The binder covered a patch of the YopX protein from Planctomycetota that ran from a short helix and its adjoining loop across several strands to the loops beyond. Arginines were scattered over this surface, among tyrosines, prolines and other nonpolar side chains.

The target sequence was: MLQPPLPVYGCFPRWPEDGQDFIHPEDRVIVSRRIPSERVFRRDAFDGTYYHYRYGAVRFRLRPCLWLAVESDGIDIGDSVETVGVGMERELFVAEVYGMYFVRRKGCILYRLRRGETTIPNLYHRDSMRLLTEKTHLRPGEIDHPMPKSEGRGERIPGDIF

The 74-residue minibinder started as: SIEEAYLRFLFKFDFEDLRIARKELYSFLKENKVTLEEVEEMKKIVVEFAKEYGKQELGDALFDVLVYYGNEIQ

This is the structural model for those sequences.
Amino acid sequence: MLQPPLPVYGCFPRWPEDGQDFIHPEDRVIVSRRIPSERVFRRDAFDGTYYHYRYGAVRFRLRPCLWLAVESDGIDIGDSVETVGVGMERELFVAEVYGMYFVRRKGCILYRLRRGETTIPNLYHRDSMRLLTEKTHLRPGEIDHPMPKSEGRGERIPGDIF
Amino acid sequence: SIEEAYLRFLFKFDFEDLRIARKELYSFLKENKVTLEEVEEMKKIVVEFAKEYGKQELGDALFDVLVYYGNEIQ
């Protein structure tokens, strides 16, 4: 079986009334505080029962379920960026990517930035930033958590739920 | 004013119940028919509030709702 192309990105702008059944029991509070949302979550792995998601330092697990897939711009939360002077925004500064939101009417991701400990209320387009963090694909063995003990191909990884 | 009501809302919540805070802010925004322009101002206010009072988790949760609501009414 082909490995699914990971990581992938998406958001949960709607959440069904029976959605609690999809959430790993330990993660129900974490999820209830953050979903539904336009936040762009990163899906890192499948362990045979749950997909594993992240948003910065936040981690949670959901059974396969519907989401709105979003195409990555090559930026992740925690990356360093430099703003570029475009339009009304003229200040050039270096910041850390603090959040990611999918704006459906624009069809793109907007980024929330943090300078040190100060978050910035404006959201930035990909085109308004230059990525300073060197990026590569995940290398073999560079996963956020151990793969299930079936790393020897004992289990199939399902594709997107929808 | 909407701004005064929003400020009272911000001081109302405990960090421990972010789920309720999210729901109540969303209801507040809908009930008052908050505009996109007002949403942008509320984002500035909550960022300053979170920094001043050391309530970053609450601020992030509410900022998320402001983005969500803004997308909904665009």
């Amino acid at each position: 079986m082909l490995q699914p192309p990971l990581p992938v990105y998406g958001c949960f702008p709607r959440w069904p009334e029976d959605g609690q059944d999809f959430i790993h029991p330990e993660d129900r509070v974490i999820v209830s505080r953050r979903i539904p949302s336009e936040r762009v979550f990163r899906r890192d792995a499948f362990d045979g029962t749950y997909y594993h998601y992240r948003y910065g330092a936040v981690r949670f697990r959901l059974r396969p379920c519907l989401w709105l897939a979003v195409e990555s711009d090559g930026i992740d939360i925690g990356d360093s960026v430099e703003t570029v002077g475009v339009g009304m925004e003229r200040e050039l500064f270096v910041a850390e990517v603090y959040g990611m939101y999918f704006v459906r009417r624009k069809g793109c991701i907007l980024y929330r930035l943090r300078r040190g400990e100060t978050t910035i209320p404006n959201l930035y387009h990909r085109d308004s930033m230059r990525l300073l963090t060197e990026k590569t694909h995940l290398r073999p063995g560079e996963i956020d958590h151990p793969m299930p003990k079936s790393e020897g191909r004992g289990e199939r990884i399902p594709g997107d739920i929808f | 004013s909407i701004e005064e009501a929003y400020l009272r809302f911000l001081f109302k919540f405990d960090f421990e119940d972010l789920r309720i805070a999210r729901k109540e802010l969303y209801s507040f925004l809908k009930e008052n028919k908050v505009t996109l322009e007002e949403v942008e101002e509320m984002k500035k206010i909550v960022v300053e509030f979170a920094k001043e009072y050391g309530k970053q988790e609450l601020g992030d949760a509410l900022f998320d709702v402001l983005v969500y609501y803004g997308n909904e009414i665009q």

All structures and binding effects described here were computed, not measured. Each step was compared with the parent sequence, the best design up to that point.

The first step combined F63Y and N71A in the binder's fourth helix. F63 lay against target Y101, R112, P121 and L123, while N71 touched E38 and V103 and hydrogen-bonded to the F102 backbone. The modelled interface deteriorated sharply, leaving no reliable pose. Burying a hydroxyl or losing the backbone bond could each have been responsible.

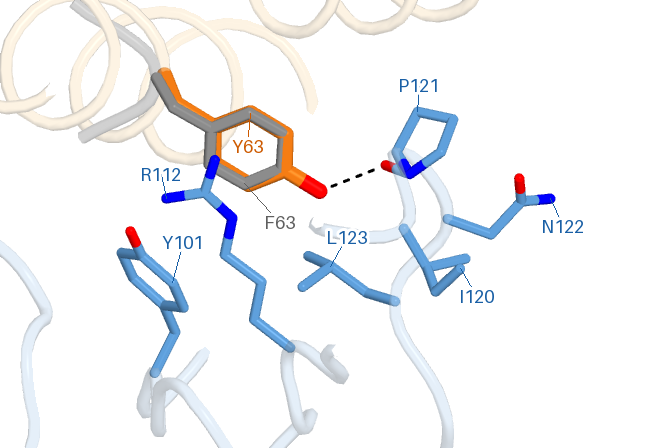
F63Y near target Y101, R112, P121 and L123, with the old side chain gray, the new one orange and target residues blue. Dashes in these pictures mark polar contacts in a single prediction; only those that persist from model to model count as bonds in the text.

Next came D64S and Y68R. D64 formed a salt bridge with target R39 and a hydrogen bond with S37; Y68 covered P36, S37 and E38 and bonded to the P13 backbone. Predicted affinity fell steeply, and the binder could not be placed with confidence. Removing an acid and adding a base probably suited the area around R39 poorly.

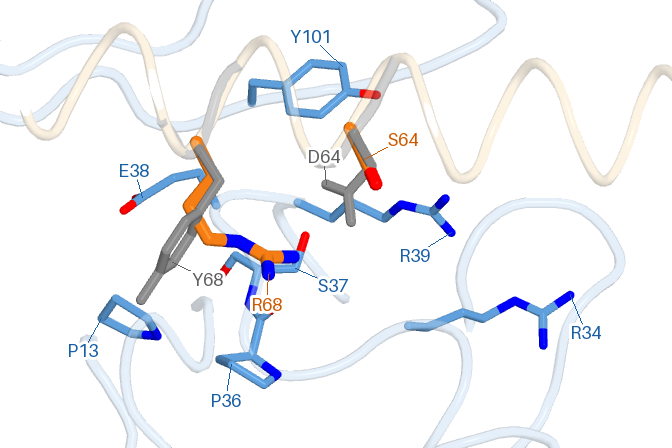
D64S and Y68R overlaid on the parent pose, near target P13, S37, E38 and R39.

R19N and K44R altered residues resting on target S32 and P121, respectively. Predicted affinity was essentially unchanged. N19 only grazed S32 and R33, and R44 still met P121. Binder E16 also lost its backbone bond to R33, suggesting that these peripheral contacts mattered little.

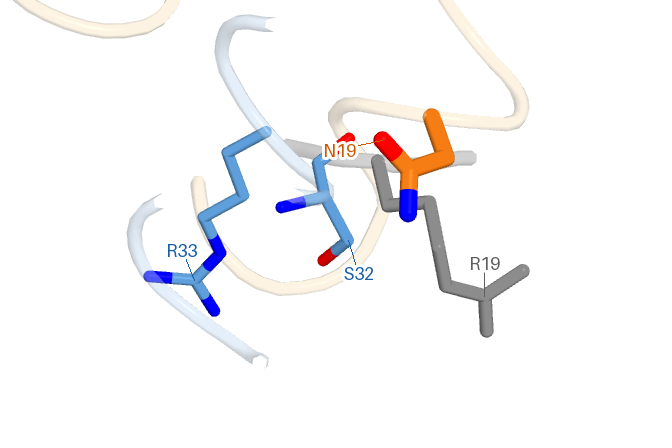
R19N beside target S32 and R33.

L18Y, at a contact with target R33, was paired with Y68L, at the tyrosine spanning P13 and P36 to E38. The modelled interface held about level. Y18 stayed on R33, L68 kept only E38, and binder E57 gained a salt bridge to R34. Either leucine sufficed at 68 or gains elsewhere masked its cost.

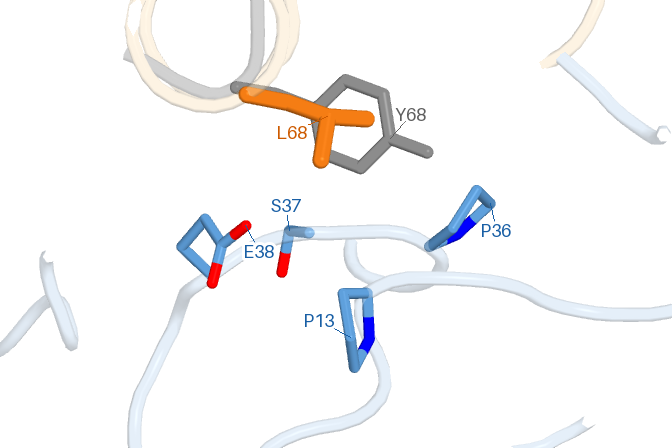
Y68L with target P13, P36, S37 and E38.

In K43F and V67A, the lysine had only brushed target P121 and L123, whereas the valine sat on Y101. The pair was expected to reduce affinity greatly. F43 remained marginal and A67 still reached Y101. Alanine may have covered the ring less well, though the contacts did not clearly explain so large a loss.

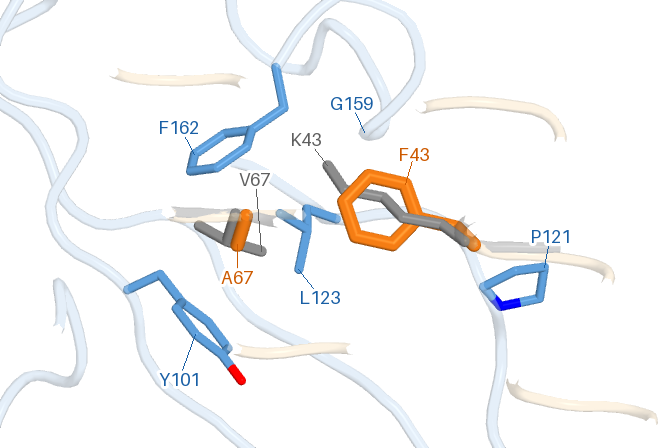
V67A and K43F near target Y101, P121 and L123.

The following step made R19Y, next to target S32, and D60M, at an aspartate that hydrogen-bonded to Y98 and paired with R112. The modelled interface deteriorated badly, with no dependable pose. Methionine can make neither of the aspartate's polar interactions, which made it the likelier cause.

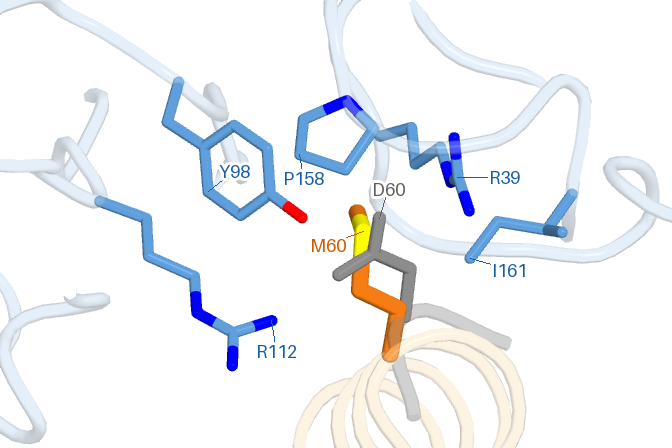
D60M near target R39, Y98 and R112.

E16M and V47L changed a loop residue whose backbone bonded to target R33 and a third-helix residue touching P121. Predicted affinity dropped a long way, and no convincing pose emerged. Since the E16 bond had been lost before without harm, crowding by the larger leucine was a plausible explanation.

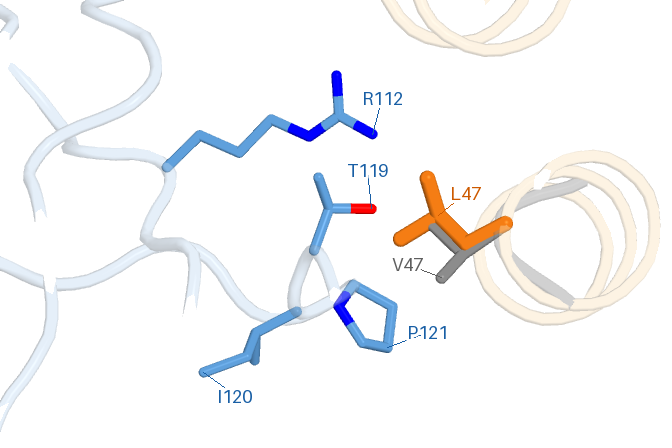
V47L overlaid on the parent pose, near target R112, T119, I120 and P121.

L18Y, at the R33 contact, then returned with G70A, at a glycine with no steady target contact. The modelled interface improved, and this variant became the parent sequence. Y18 lay along target R33, while binder E57 formed salt bridges with R33 and R34 and binder R22 moved off them. A70 made no steady contact but may have stiffened the fourth helix, as alanine favors helices more than glycine does. The individual contributions were not resolved.

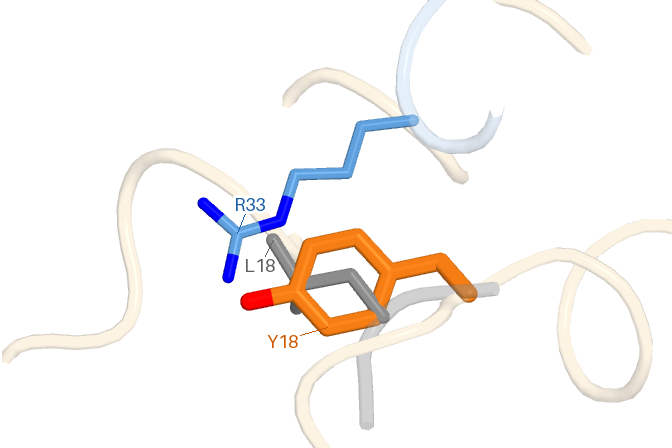
L18Y against target R33.

Y18K and Y26F were applied to this parent, in which Y18 met target R33 and Y26 met I161 and F162. A large decrease in predicted affinity followed. K18 put a positive charge beside R33, and F26 retained only F162. Repulsion probably contributed, perhaps along with the lost I161 contact.

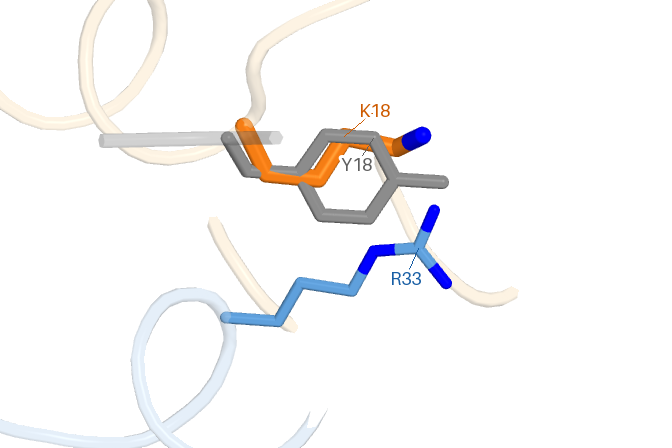
Y18K beside target R33.

K44E and D60E involved the lysine on target P121 and the aspartate engaging Y98 and R112. Together they were expected to reduce affinity severely. Both glutamates kept those contacts, but binder V47 and F63 lost P121, and K51 lost its hydrogen bond to T118. The longer acid at 60 or the reversed charge at 44 may have displaced this side of the binder.

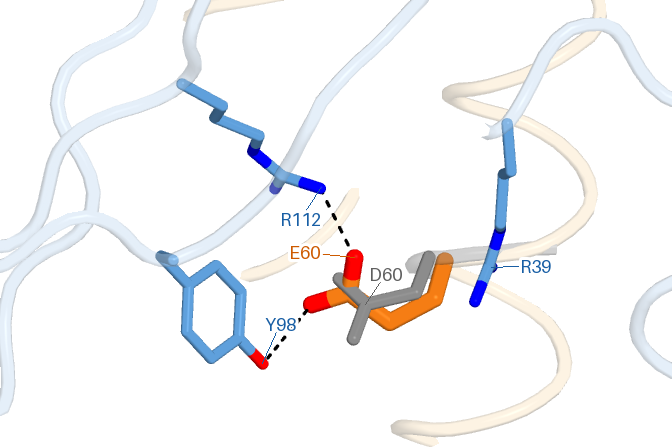
D60E with target R39, Y98 and R112.

Then came V47A and N71Q. V47 rested on target P121; N71, in this parent, hydrogen-bonded to E38 and touched V103. Predicted affinity increased, and both substitutions were carried forward. A47 only skimmed R112 and T119, while Q71 kept V103 and bonded to the backbones of F102 and R104. Glutamine's extra reach offered a likely reason, although the smaller residue at 47 could also have helped.

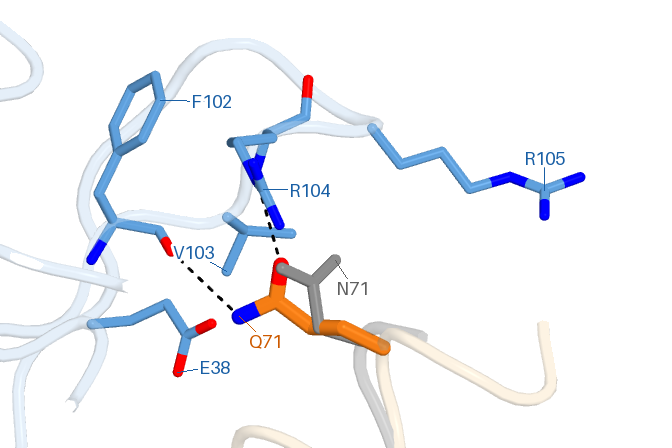
N71Q among target E38, F102, V103, R104 and R105.

R19W and Y68R replaced an arginine that hardly reached target Q20 and S32 and a tyrosine now nestled against E38, I161 and F162. The modelled interface deteriorated drastically, and the placement became uncertain. Y68 had more packing to lose, so its replacement was the stronger suspect.

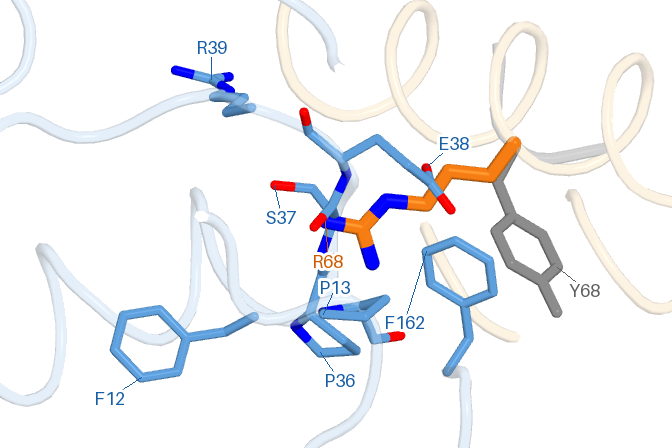
Y68R overlaid on the parent pose, near target P36, E38, R39 and F162.

Another step joined D64Y with V67A. D64 paired with target R39, bonded to Y101 and touched S37, and V67 contacted Y101 and L123. Predicted affinity decreased greatly, with no trustworthy pose. A bulky ring in place of the acid, plus a smaller neighbor, probably disrupted the fit around Y101.

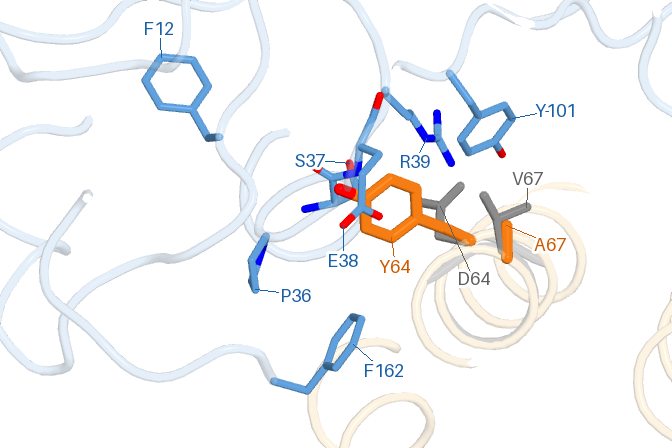
D64Y and V67A overlaid on the parent pose, near target S37, R39 and Y101.

Q56E, at a residue in faint contact with target Y98 and T119, accompanied Y68R, at the tyrosine on E38, I161 and F162. This combination was expected to reduce affinity substantially. E56 made no steady contact. R68 gained a salt bridge to E38 and backbone bonds to P13 and I161, but sat near the positive R104; binder F63 lost P121 and Q71 lost F102. The new polar bonds apparently did not make up for repulsion and disturbed neighbors.

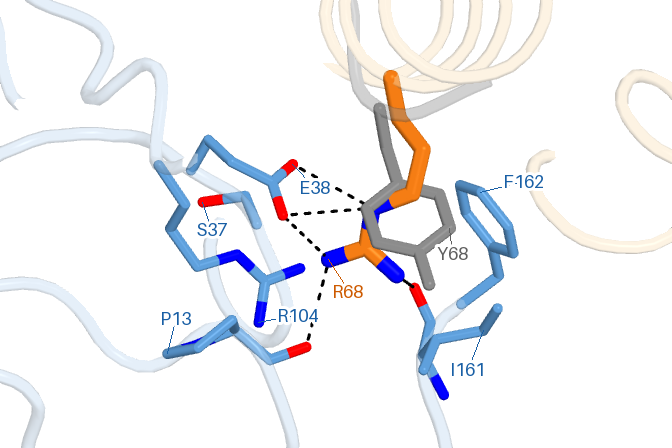
Y68R among target P13, E38, R104, I161 and F162.

R19W, at the weak contact with target Q20 and S32, was also tried with Q74E, at the terminal residue that lay on R105 and bonded to it through its backbone. Predicted affinity decreased. W19 found P36, but E74 had no lasting contact despite its complementary charge. Losing R105 may have outweighed whatever tryptophan added.

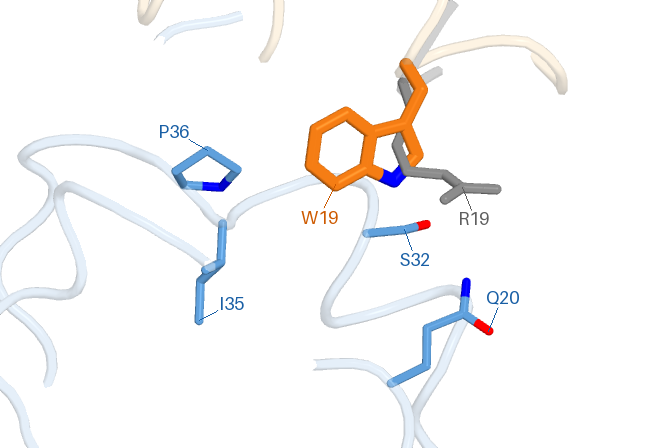
R19W near target Q20, S32, I35 and P36.

Q56V and F63Q changed the glutamine bordering target Y98 and T119 and the ring set among Y101, R112, P121 and L123. The modelled interface deteriorated heavily, and no pose was well supported. A polar amide was probably a poor filler for that largely nonpolar site.

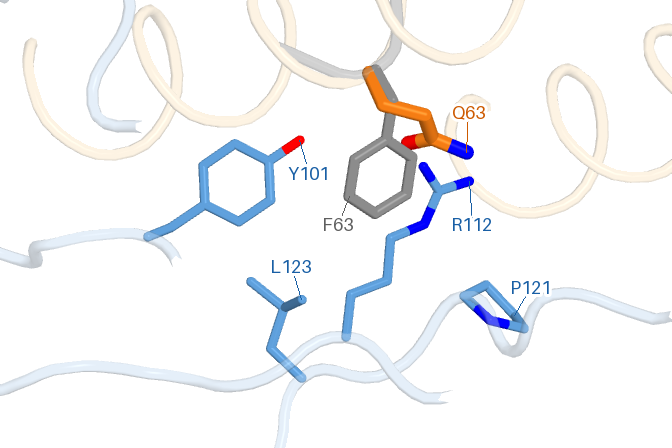
F63Q overlaid on the parent pose, among target Y101, R112, P121 and L123.

K51E and E72R reversed two charges, at a lysine hydrogen-bonded to target T118 and a glutamate without steady contact. Predicted affinity went down. E51 kept the T118 bond and R72 paired with E38, but binder K23 lost F162 and Y68 lost I161. Looser packing on the target's tail may have cost more than the salt bridge supplied.

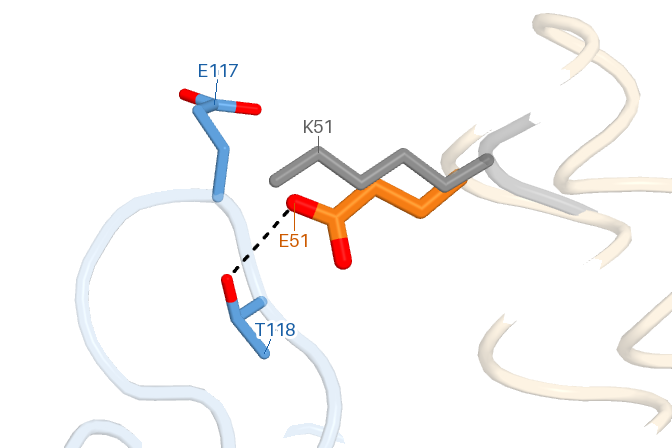
K51E beside target E117 and T118.

The best design overall carried L18Y, V47A, G70A and N71Q, and had a confidently modelled interface and higher predicted affinity than the start: SIEEAYLRFLFKFDFEDYRIARKELYSFLKENKVTLEEVEEMKKIVAEFAKEYGKQELGDALFDVLVYYAQEIQ

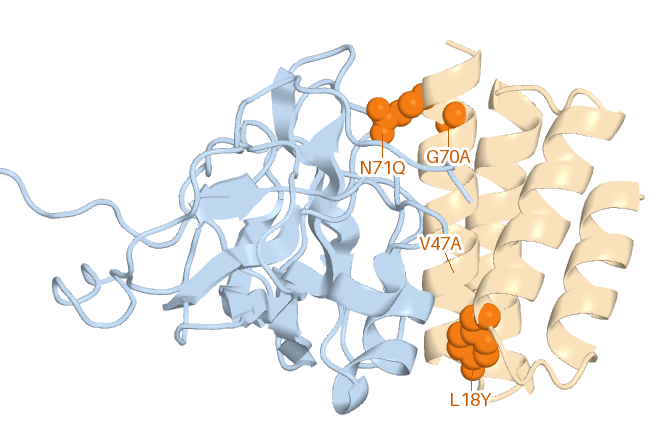
The final complex, with the target pale blue, the binder pale orange and side chains that differ from the start as orange spheres.

With substitutions always made in pairs, preferences at single positions remained inferences. The predictions favored an interface carried by the binder's fourth helix: phenylalanine at 63 and valine at 67 against target Y101 and L123, aspartates at 60 and 64 facing R112 and R39, and glutamate at 57 facing R33 and R34. They also favored tyrosine at 68 on I161 and F162, with leucine possibly tolerated, and glutamines at 71 and 74 reaching the stretch from F102 to R105. Around this core, the best model had tyrosines at 18 and 26, a basic residue at 44, and alanines at 47 and 70.

The predictions argued against positive charge at 18 or 68, near target arginines, and against adding polarity at 63, replacing either aspartate, shrinking 67 or enlarging 47. A new salt bridge was not enough when the surrounding packing was lost.